Q: What is the target, and where does the binder sit?

A: The target is V-type proton ATPase subunit E 2-like, from Euteleostomi. An 86-residue minibinder lies against a mostly helical site, where hydrophobic side chains are bordered by lysines and arginines. All structures and effects described here are computational predictions of that interface, not measurements.

Q: These are the sequences, beginning with the target: MGPQQRSAIEKVLGVYQGLLDKLVLQGLLRLLEPVVIIRCRPQDLLLVEAAVLKAIPEYMAVSHKCVEVQVDQEVHLSMNAAGGVEVYSGNQRIKVSNTLESRLDLLAQQKMPEIRKALFGANANRKFFI

The starting binder, our first baseline: HEEKEFGNLSEEDVEIGIGVLIAKLSGGDPSVLDHFSRDEIEMLKEIVENAVKYLREKAERSGSEIDYRLLRLFERIYEIIKERLQ

Predicted complex (target, then binder):
Amino acid sequence: MGPQQRSAIEKVLGVYQGLLDKLVLQGLLRLLEPVVIIRCRPQDLLLVEAAVLKAIPEYMAVSHKCVEVQVDQEVHLSMNAAGGVEVYSGNQRIKVSNTLESRLDLLAQQKMPEIRKALFGANANRKFFI
Amino acid sequence: HEEKEFGNLSEEDVEIGIGVLIAKLSGGDPSVLDHFSRDEIEMLKEIVENAVKYLREKAERSGSEIDYRLLRLFERIYEIIKERLQ
């Protein structure tokens, strides 16, 4: 395994958790409720729980408010969904949806060369064009 | 400075793009691979295969439920990529 492949692996492994961390915190800051329920795909549960633990102290530092957050263990987004989180007030009357369906299309149109470089590095210039 | 990022590459936007790629593939949707050439999909397959090997060793060593969940997520991604290349 070459250095460029190892760097791509490390980036891929860290980036997904980082994305979930951002979506959780963003959802909490948009909702600004004292009690919050978060829903995510079944495969994301443990990662979102880790994101919640990171988000709570940052939320308190930025908003100067306490928050109680529960990740819903029974009601999930579909396992086939594009991912992200839904963030509900404790009475579930208010929702913030931080789902991912549209964002890749925009990024693909504008950022795919950069995404290729981040994933493949110098190897992206290694073409079979002979 | 944020205006500069609008006109230039943002590392955050690239990281979001990679994360969305992972999310869509782990949900079973292979259509995101349509943005890549076959050679790039082969390279991605190799990256994911090695990530699975790394995660398996890490999860077995740590016993961490998070590590096992990441392993299962990347195993699903690997299967989707293999199916696309058939």

Would you keep a variant with H35Y and M43N, or drop it?

A: Either way; predicted binding doesn't shift, so the baseline stays. Like histidine, the binder's Tyr35 rests on target Ala108 and Met112, and its backbone hydrogen bond to Arg116 survives. The binder's Asn43 still touches target Phe120, as methionine does.

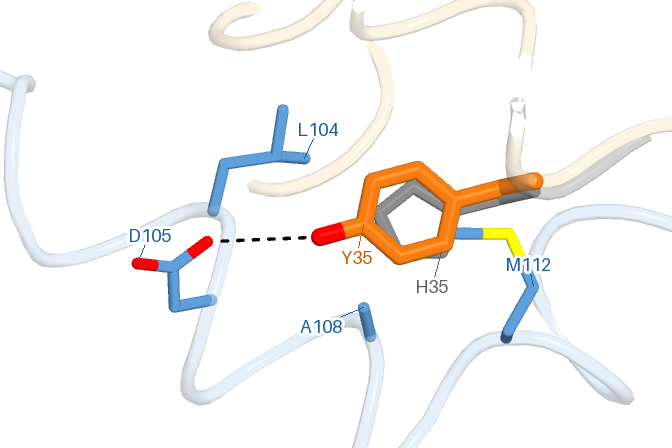
H35Y near target Ala108 and Met112, with the old side chain gray, the new one orange and target residues blue. Only one of the repeated predictions is pictured each time, with dashes for its possible hydrogen bonds; the description keeps to bonds found in a majority of the models.

Q: Which direction does affinity move with N50S and R69E?

A: Nowhere much, in the prediction. On the binder's fourth helix, position 50 trades target Met1 for Ile9; on the fifth, position 69 trades target Gln43 for Leu46. Even with a charge reversed, the pair is tolerated.

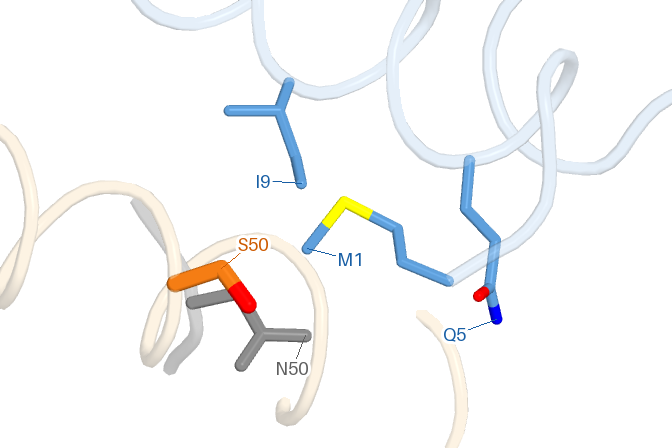
N50S beside target Met1, Gln5 and Ile9.

Q: What's the verdict on G27Q?

A: Unfavorable: binding is predicted to weaken. Gly27, on the binder's second helix, only grazes the target. Glutamine hydrogen-bonds to target Arg41, Gln43 and the Met79 backbone, so the contacts don't explain the decline. Those bonds may not repay the cost of stripping water from a flexible polar side chain.

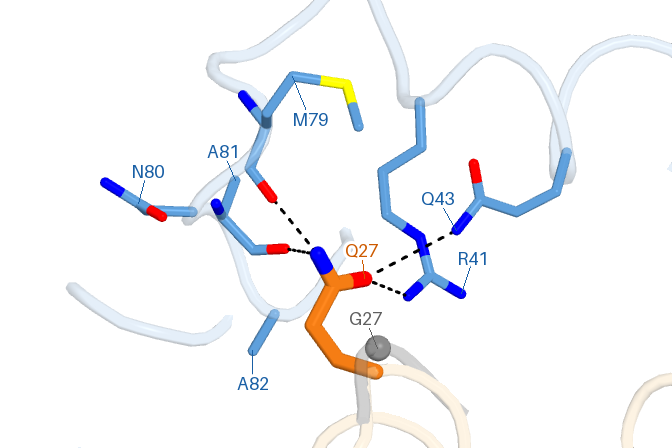
G27Q among target Arg41, Gln43 and Met79 through Ala82.

Q: Should G27A with E40I go into affinity maturation?

A: No; the pair is predicted to undermine binding severely, and no reliable bound structure emerges. In the baseline, the binder's Glu40 lies against target Phe120 and forms a salt bridge with Arg116, which isoleucine cannot make. That is a plausible cause, but the methyl added at binder position 27 could also contribute.

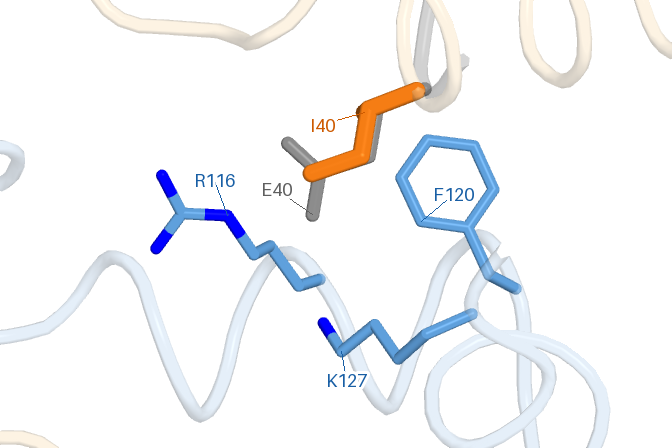
E40I overlaid on the baseline pose, near target Arg116, Phe120 and Lys127.

Q: If you tried M43R, what would you anticipate?

A: Essentially no change in predicted binding. Arginine on the binder's fourth helix still lies against target Phe120, its long aliphatic stem probably standing in for methionine.

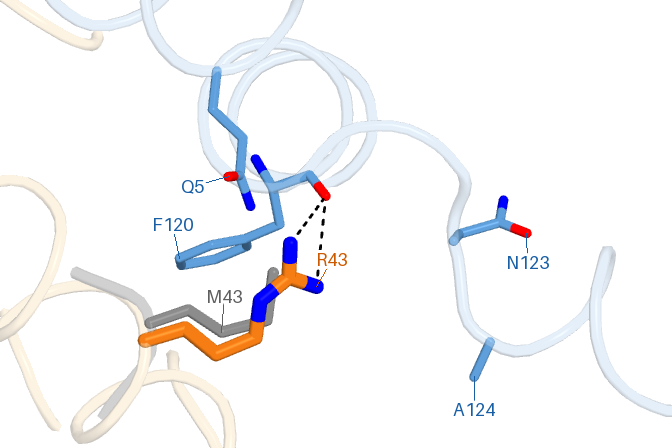
M43R near target Gln5, Phe120, Asn123 and Ala124.

Q: How would V20A alter engagement with the target?

A: Modelled engagement stays about the same. Val20, on the binder's second helix, touches target Leu100 and Leu104, whereas alanine reaches only Leu104. The Leu100 contact appears dispensable.

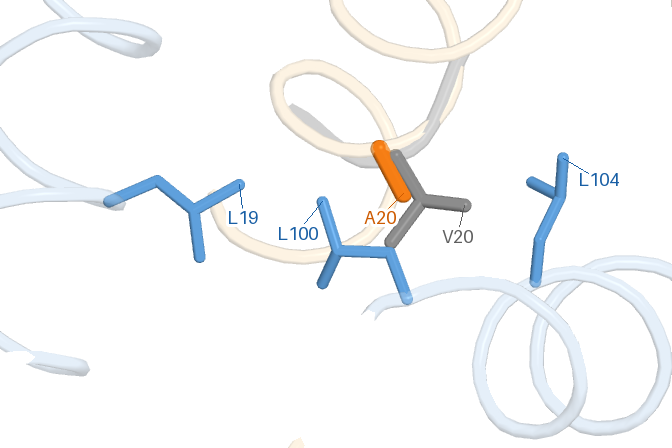
V20A facing target Leu19, Leu100 and Leu104.

Q: Would you keep or drop L44I with R76H?

A: Either way; computed binding holds level. The binder's Ile44 preserves leucine's hydrophobic contact with target Phe120, and neither arginine nor histidine at binder position 76 touches the target consistently.

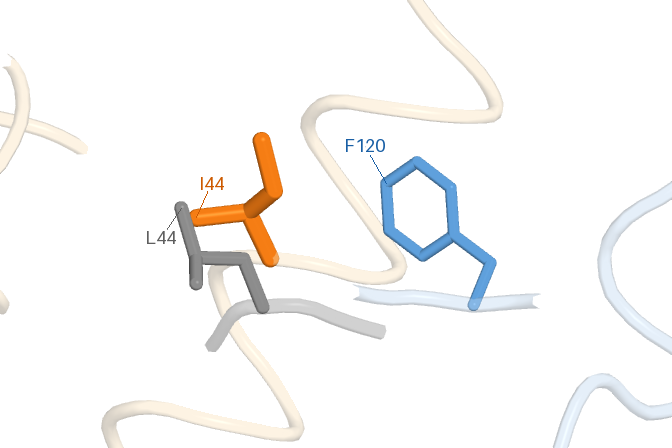
L44I beside target Phe120.

Q: Which way does affinity move with H35Y alone?

A: It is predicted to stay put. Tyr35, on the binder's third helix, loses target Ala108 but keeps Met112 and the backbone hydrogen bond to Arg116. Either ring seems adequate, and a backbone bond needs no particular side chain.

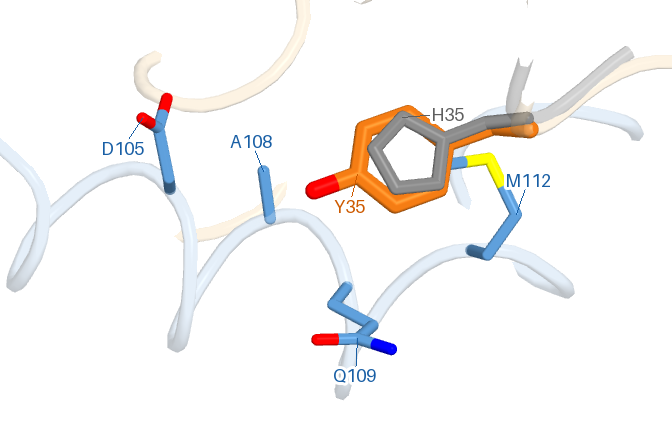
H35Y near target Asp105, Ala108, Gln109 and Met112.

Q: What's the verdict on I22A with F36Y?

A: Strongly unfavorable in the prediction, with no dependable placement of the binder. In the baseline, the binder's Ile22 leans on target Tyr16, and its loop residue Phe36 nestles against target Met112, Leu119 and Phe120. Alanine removes hydrophobic bulk, while tyrosine brings a hydroxyl to a greasy patch. Either could be responsible.

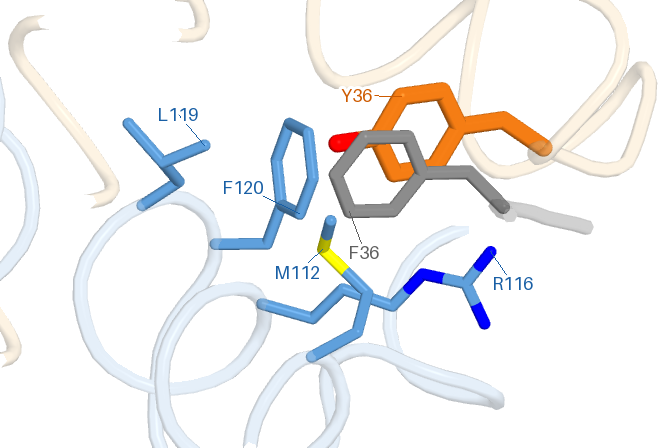
F36Y among target Met112, Arg116, Leu119 and Phe120.

Q: Should G27H with N50D go into affinity maturation?

A: Optional; predicted binding seems unaffected, and the baseline stands. Unlike glycine, the binder's His27 hydrogen-bonds to the target's Met79 backbone and rests on Ala82. The binder's Asp50 leaves target Met1, hydrogen-bonds to Gln5 and touches Ile9. A large residue can evidently fit at position 27, at least in this pairing, so size alone is unlikely to explain glutamine's result.

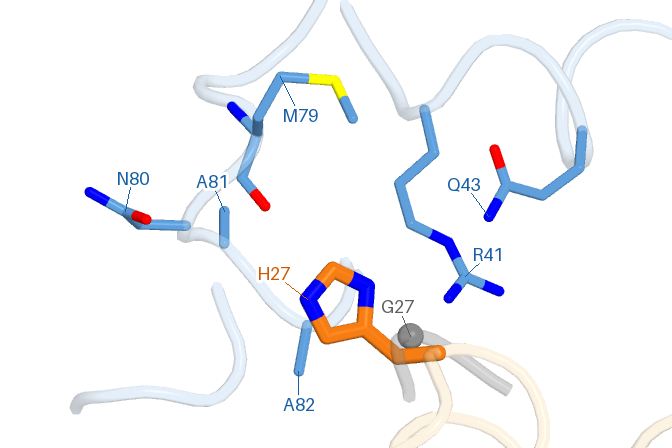
G27H among target Arg41, Gln43 and Met79 through Ala82.

Q: What would you anticipate from N50M?

A: Essentially the same predicted binding. Methionine contacts target Ile9 instead of Met1. With serine and aspartate also tolerated in paired changes, binder position 50 looks permissive.

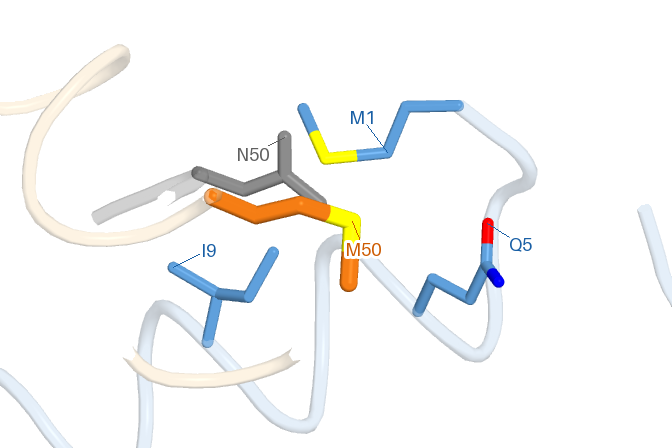
N50M beside target Met1, Gln5 and Ile9.

Q: How would L44E with L70V affect engagement?

A: Modelled engagement weakens drastically, and the binder's position becomes uncertain. The baseline sets its Leu44 against target Phe120 and its Leu70 against target Leu47. Burying a glutamate beside an aromatic ring is probably costly, though the shorter valine may also loosen the packing.

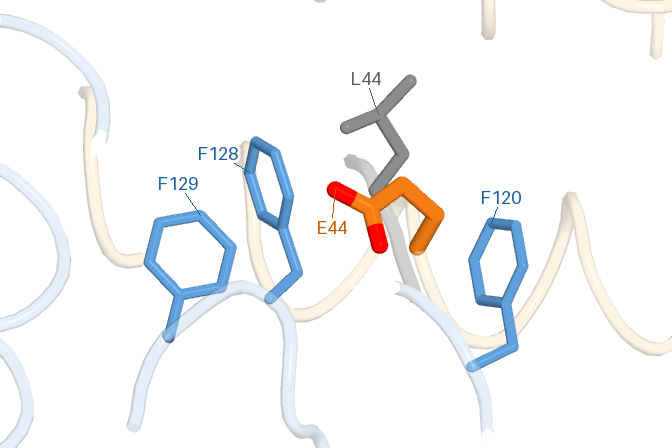
L44E near target Phe120, Phe128 and Phe129.

Q: Would you keep or drop K24F?

A: Drop it; predicted binding suffers badly, with no trustworthy complex. Lys24, on the binder's second helix, lies against target Ala82, Glu101 and Leu104. A rigid, bulky ring may not fit where a flexible chain can bend away.

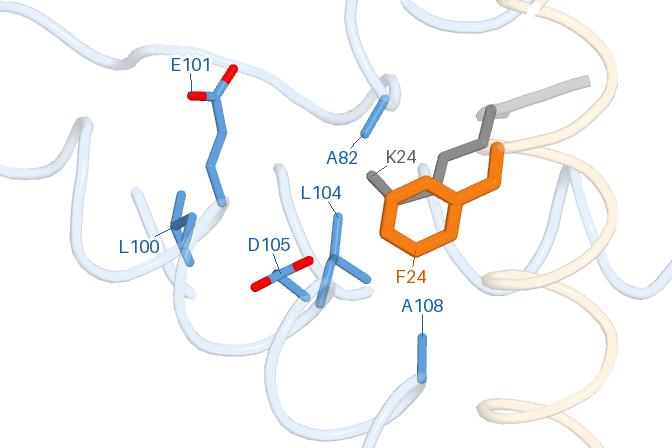
K24F near target Ala82, Glu101, Leu104 and Asp105.

Q: Which direction does affinity take with S26Y?

A: Steeply downward in the prediction, which finds no convincing binding arrangement. The binder's Ser26 hydrogen-bonds to target Arg41. Tyrosine carries its hydroxyl much farther out, so it probably forfeits that bond and crowds the neighboring residues.

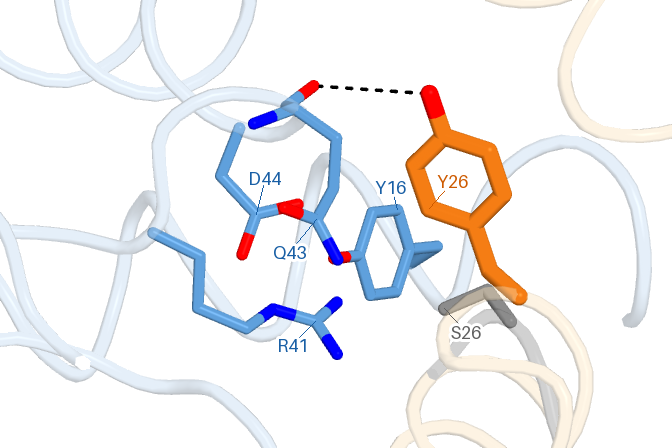
S26Y near target Tyr16, Arg41, Gln43 and Asp44.

Q: What's the verdict on V14T with E15D?

A: Very favorable: predicted binding is much stronger, and this variant becomes the baseline. On the binder's second helix, Thr14 keeps valine's contacts with target Glu114 and Ile115. The binder's Glu15 only brushes target Val15 and Lys22, but the shorter Asp15 settles against Val15 and forms a salt bridge with target Lys11.

Elsewhere, the binder's Ile18 shifts from target Leu119 to Ile115, and its Lys24 pairs with target Asp105. The bridge to Lys11 is an appealing explanation, but neither change appears alone, so they share the credit.

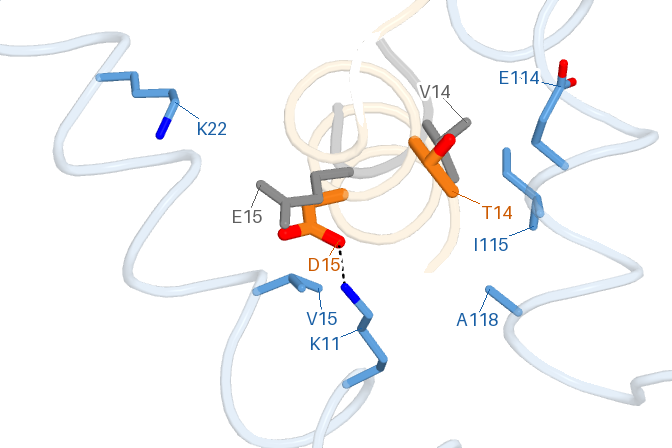
V14T and E15D near target Lys11, Val15, Lys22, Glu114 and Ile115.

Q: Should K24A go into affinity maturation?

A: Yes; it is predicted to boost binding, and it joins V14T and E15D in the baseline. The binder gives up its salt bridge to target Asp105, and Ala24 sits against target Leu104. Nearby, the binder's Val20 moves from target Ala108 to Leu107. Together with the phenylalanine result, this suggests a snug spot where a small side chain is worth more than a charge pair.

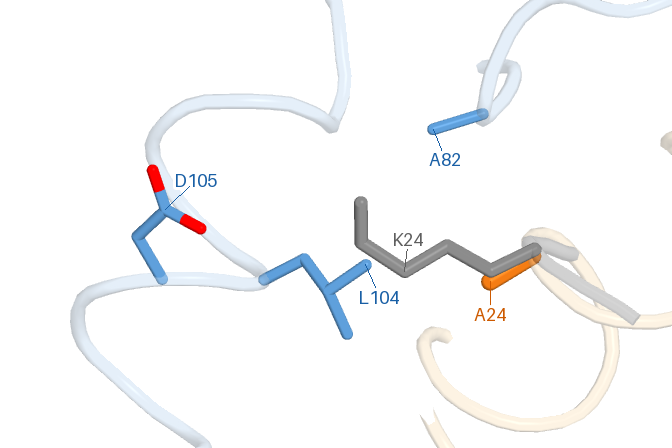
K24A beside target Ala82, Leu104 and Asp105.

Q: What would you anticipate from M43N on this baseline?

A: A decline in predicted binding, so methionine stays. The binder's Met43 now reaches both Phe120 and Arg126 on the target, while the shorter asparagine keeps only Phe120. The starting design lacks that Arg126 contact, which may be why the same change, paired with H35Y, is harmless there.

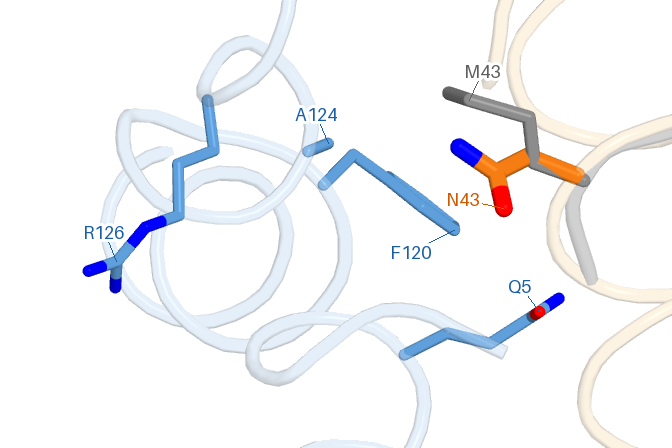
M43N near target Gln5, Phe120, Ala124 and Arg126.

Q: How would G17A with D29K alter engagement?

A: Modelled engagement weakens greatly. The binder's Gly17 skims target Leu107 and Ile115, whereas alanine presses on Lys111 and Ile115. In a binder loop, Asp29 has no lasting target contact, but lysine reaches target Ala82. These added contacts don't account for the loss. The methyl might wedge the helices apart, or the reversed charge might suit the target's basic surroundings poorly.

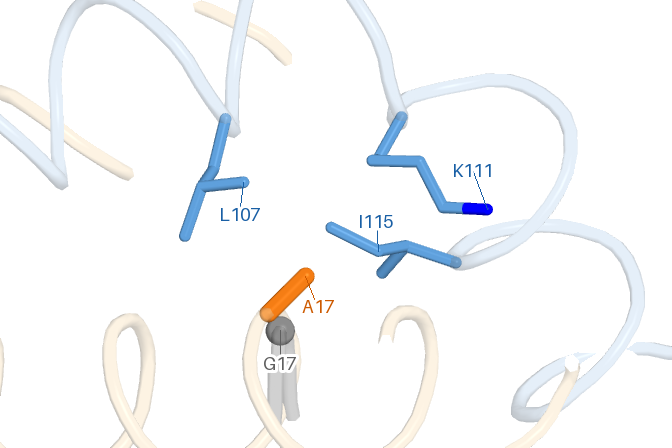
G17A facing target Leu107, Lys111 and Ile115.

Q: Would you keep or drop M43N with F74M?

A: Drop it; predicted binding falls sharply, and no credible complex forms. In the baseline, the binder's Met43 touches target Phe120 and Arg126, and Phe74 on its fifth helix rests on target Val12. M43N alone does less harm, so losing the ring probably adds to the damage, either at the interface or within the binder's own fold.

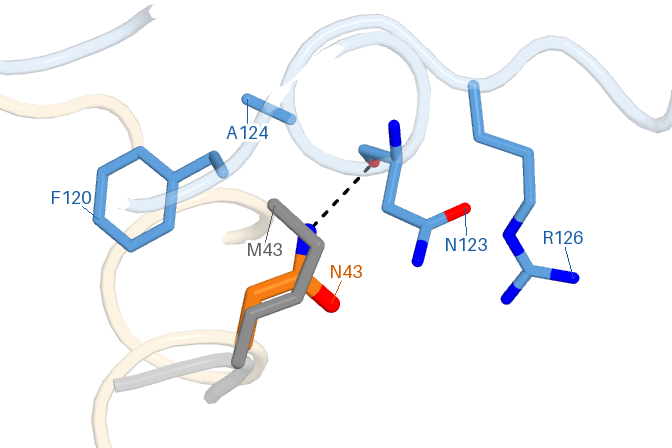
M43N near target Phe120, Asn123, Ala124 and Arg126.

Q: Which design comes out best overall?

A: The one carrying V14T, E15D and K24A. It is predicted to bind far better than the starting design, with a confidently modelled interface.

Its sequence is: HEEKEFGNLSEEDTDIGIGVLIAALSGGDPSVLDHFSRDEIEMLKEIVENAVKYLREKAERSGSEIDYRLLRLFERIYEIIKERLQ

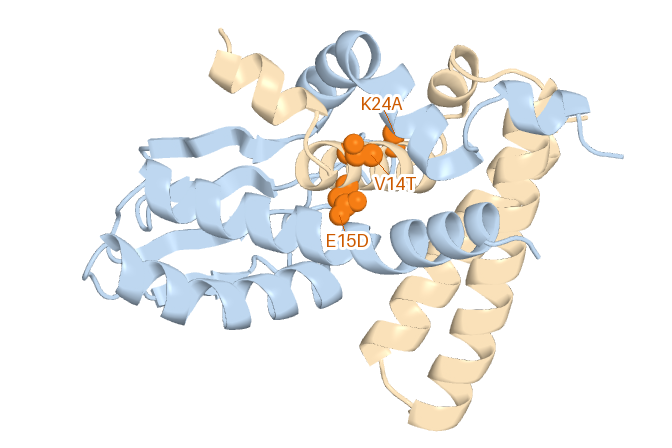
The whole final complex, with the target pale blue, the binder pale orange and side chains that differ from the start as orange spheres.

Q: What does this target want from a binder?

A: The predictions favor hydrophobic packing bordered by acidic side chains. The binder's Phe36, Met43, Leu44 and Ile47 gather around target Phe120, while its Ile18, Ile22 and Phe74 cover target Val12. The binder's Glu11 and Asp15 pair with target Lys11, and its Glu12, Asp13 and Glu40 with target Lys22, Lys111 and Arg116, respectively. Several of these roles rest on modelled contacts alone.

On the binder's second helix, the predictions favor Thr14 with Asp15, a small alanine at 24, and serine at 26 to hydrogen-bond with target Arg41. Glycine is the cautious choice at 17 and 27. Binder positions 20, 35 and 50 look more forgiving, at least in the starting design.

They argue against bulky rings at binder positions 24 and 26, glutamine at 27, and asparagine at 43 once methionine reaches target Arg126. On the evidence of paired changes, they also discourage shrinking Ile22 or Leu70, adding polarity at 36 or 44, removing the acid at 29 or 40, and giving up the ring at 74.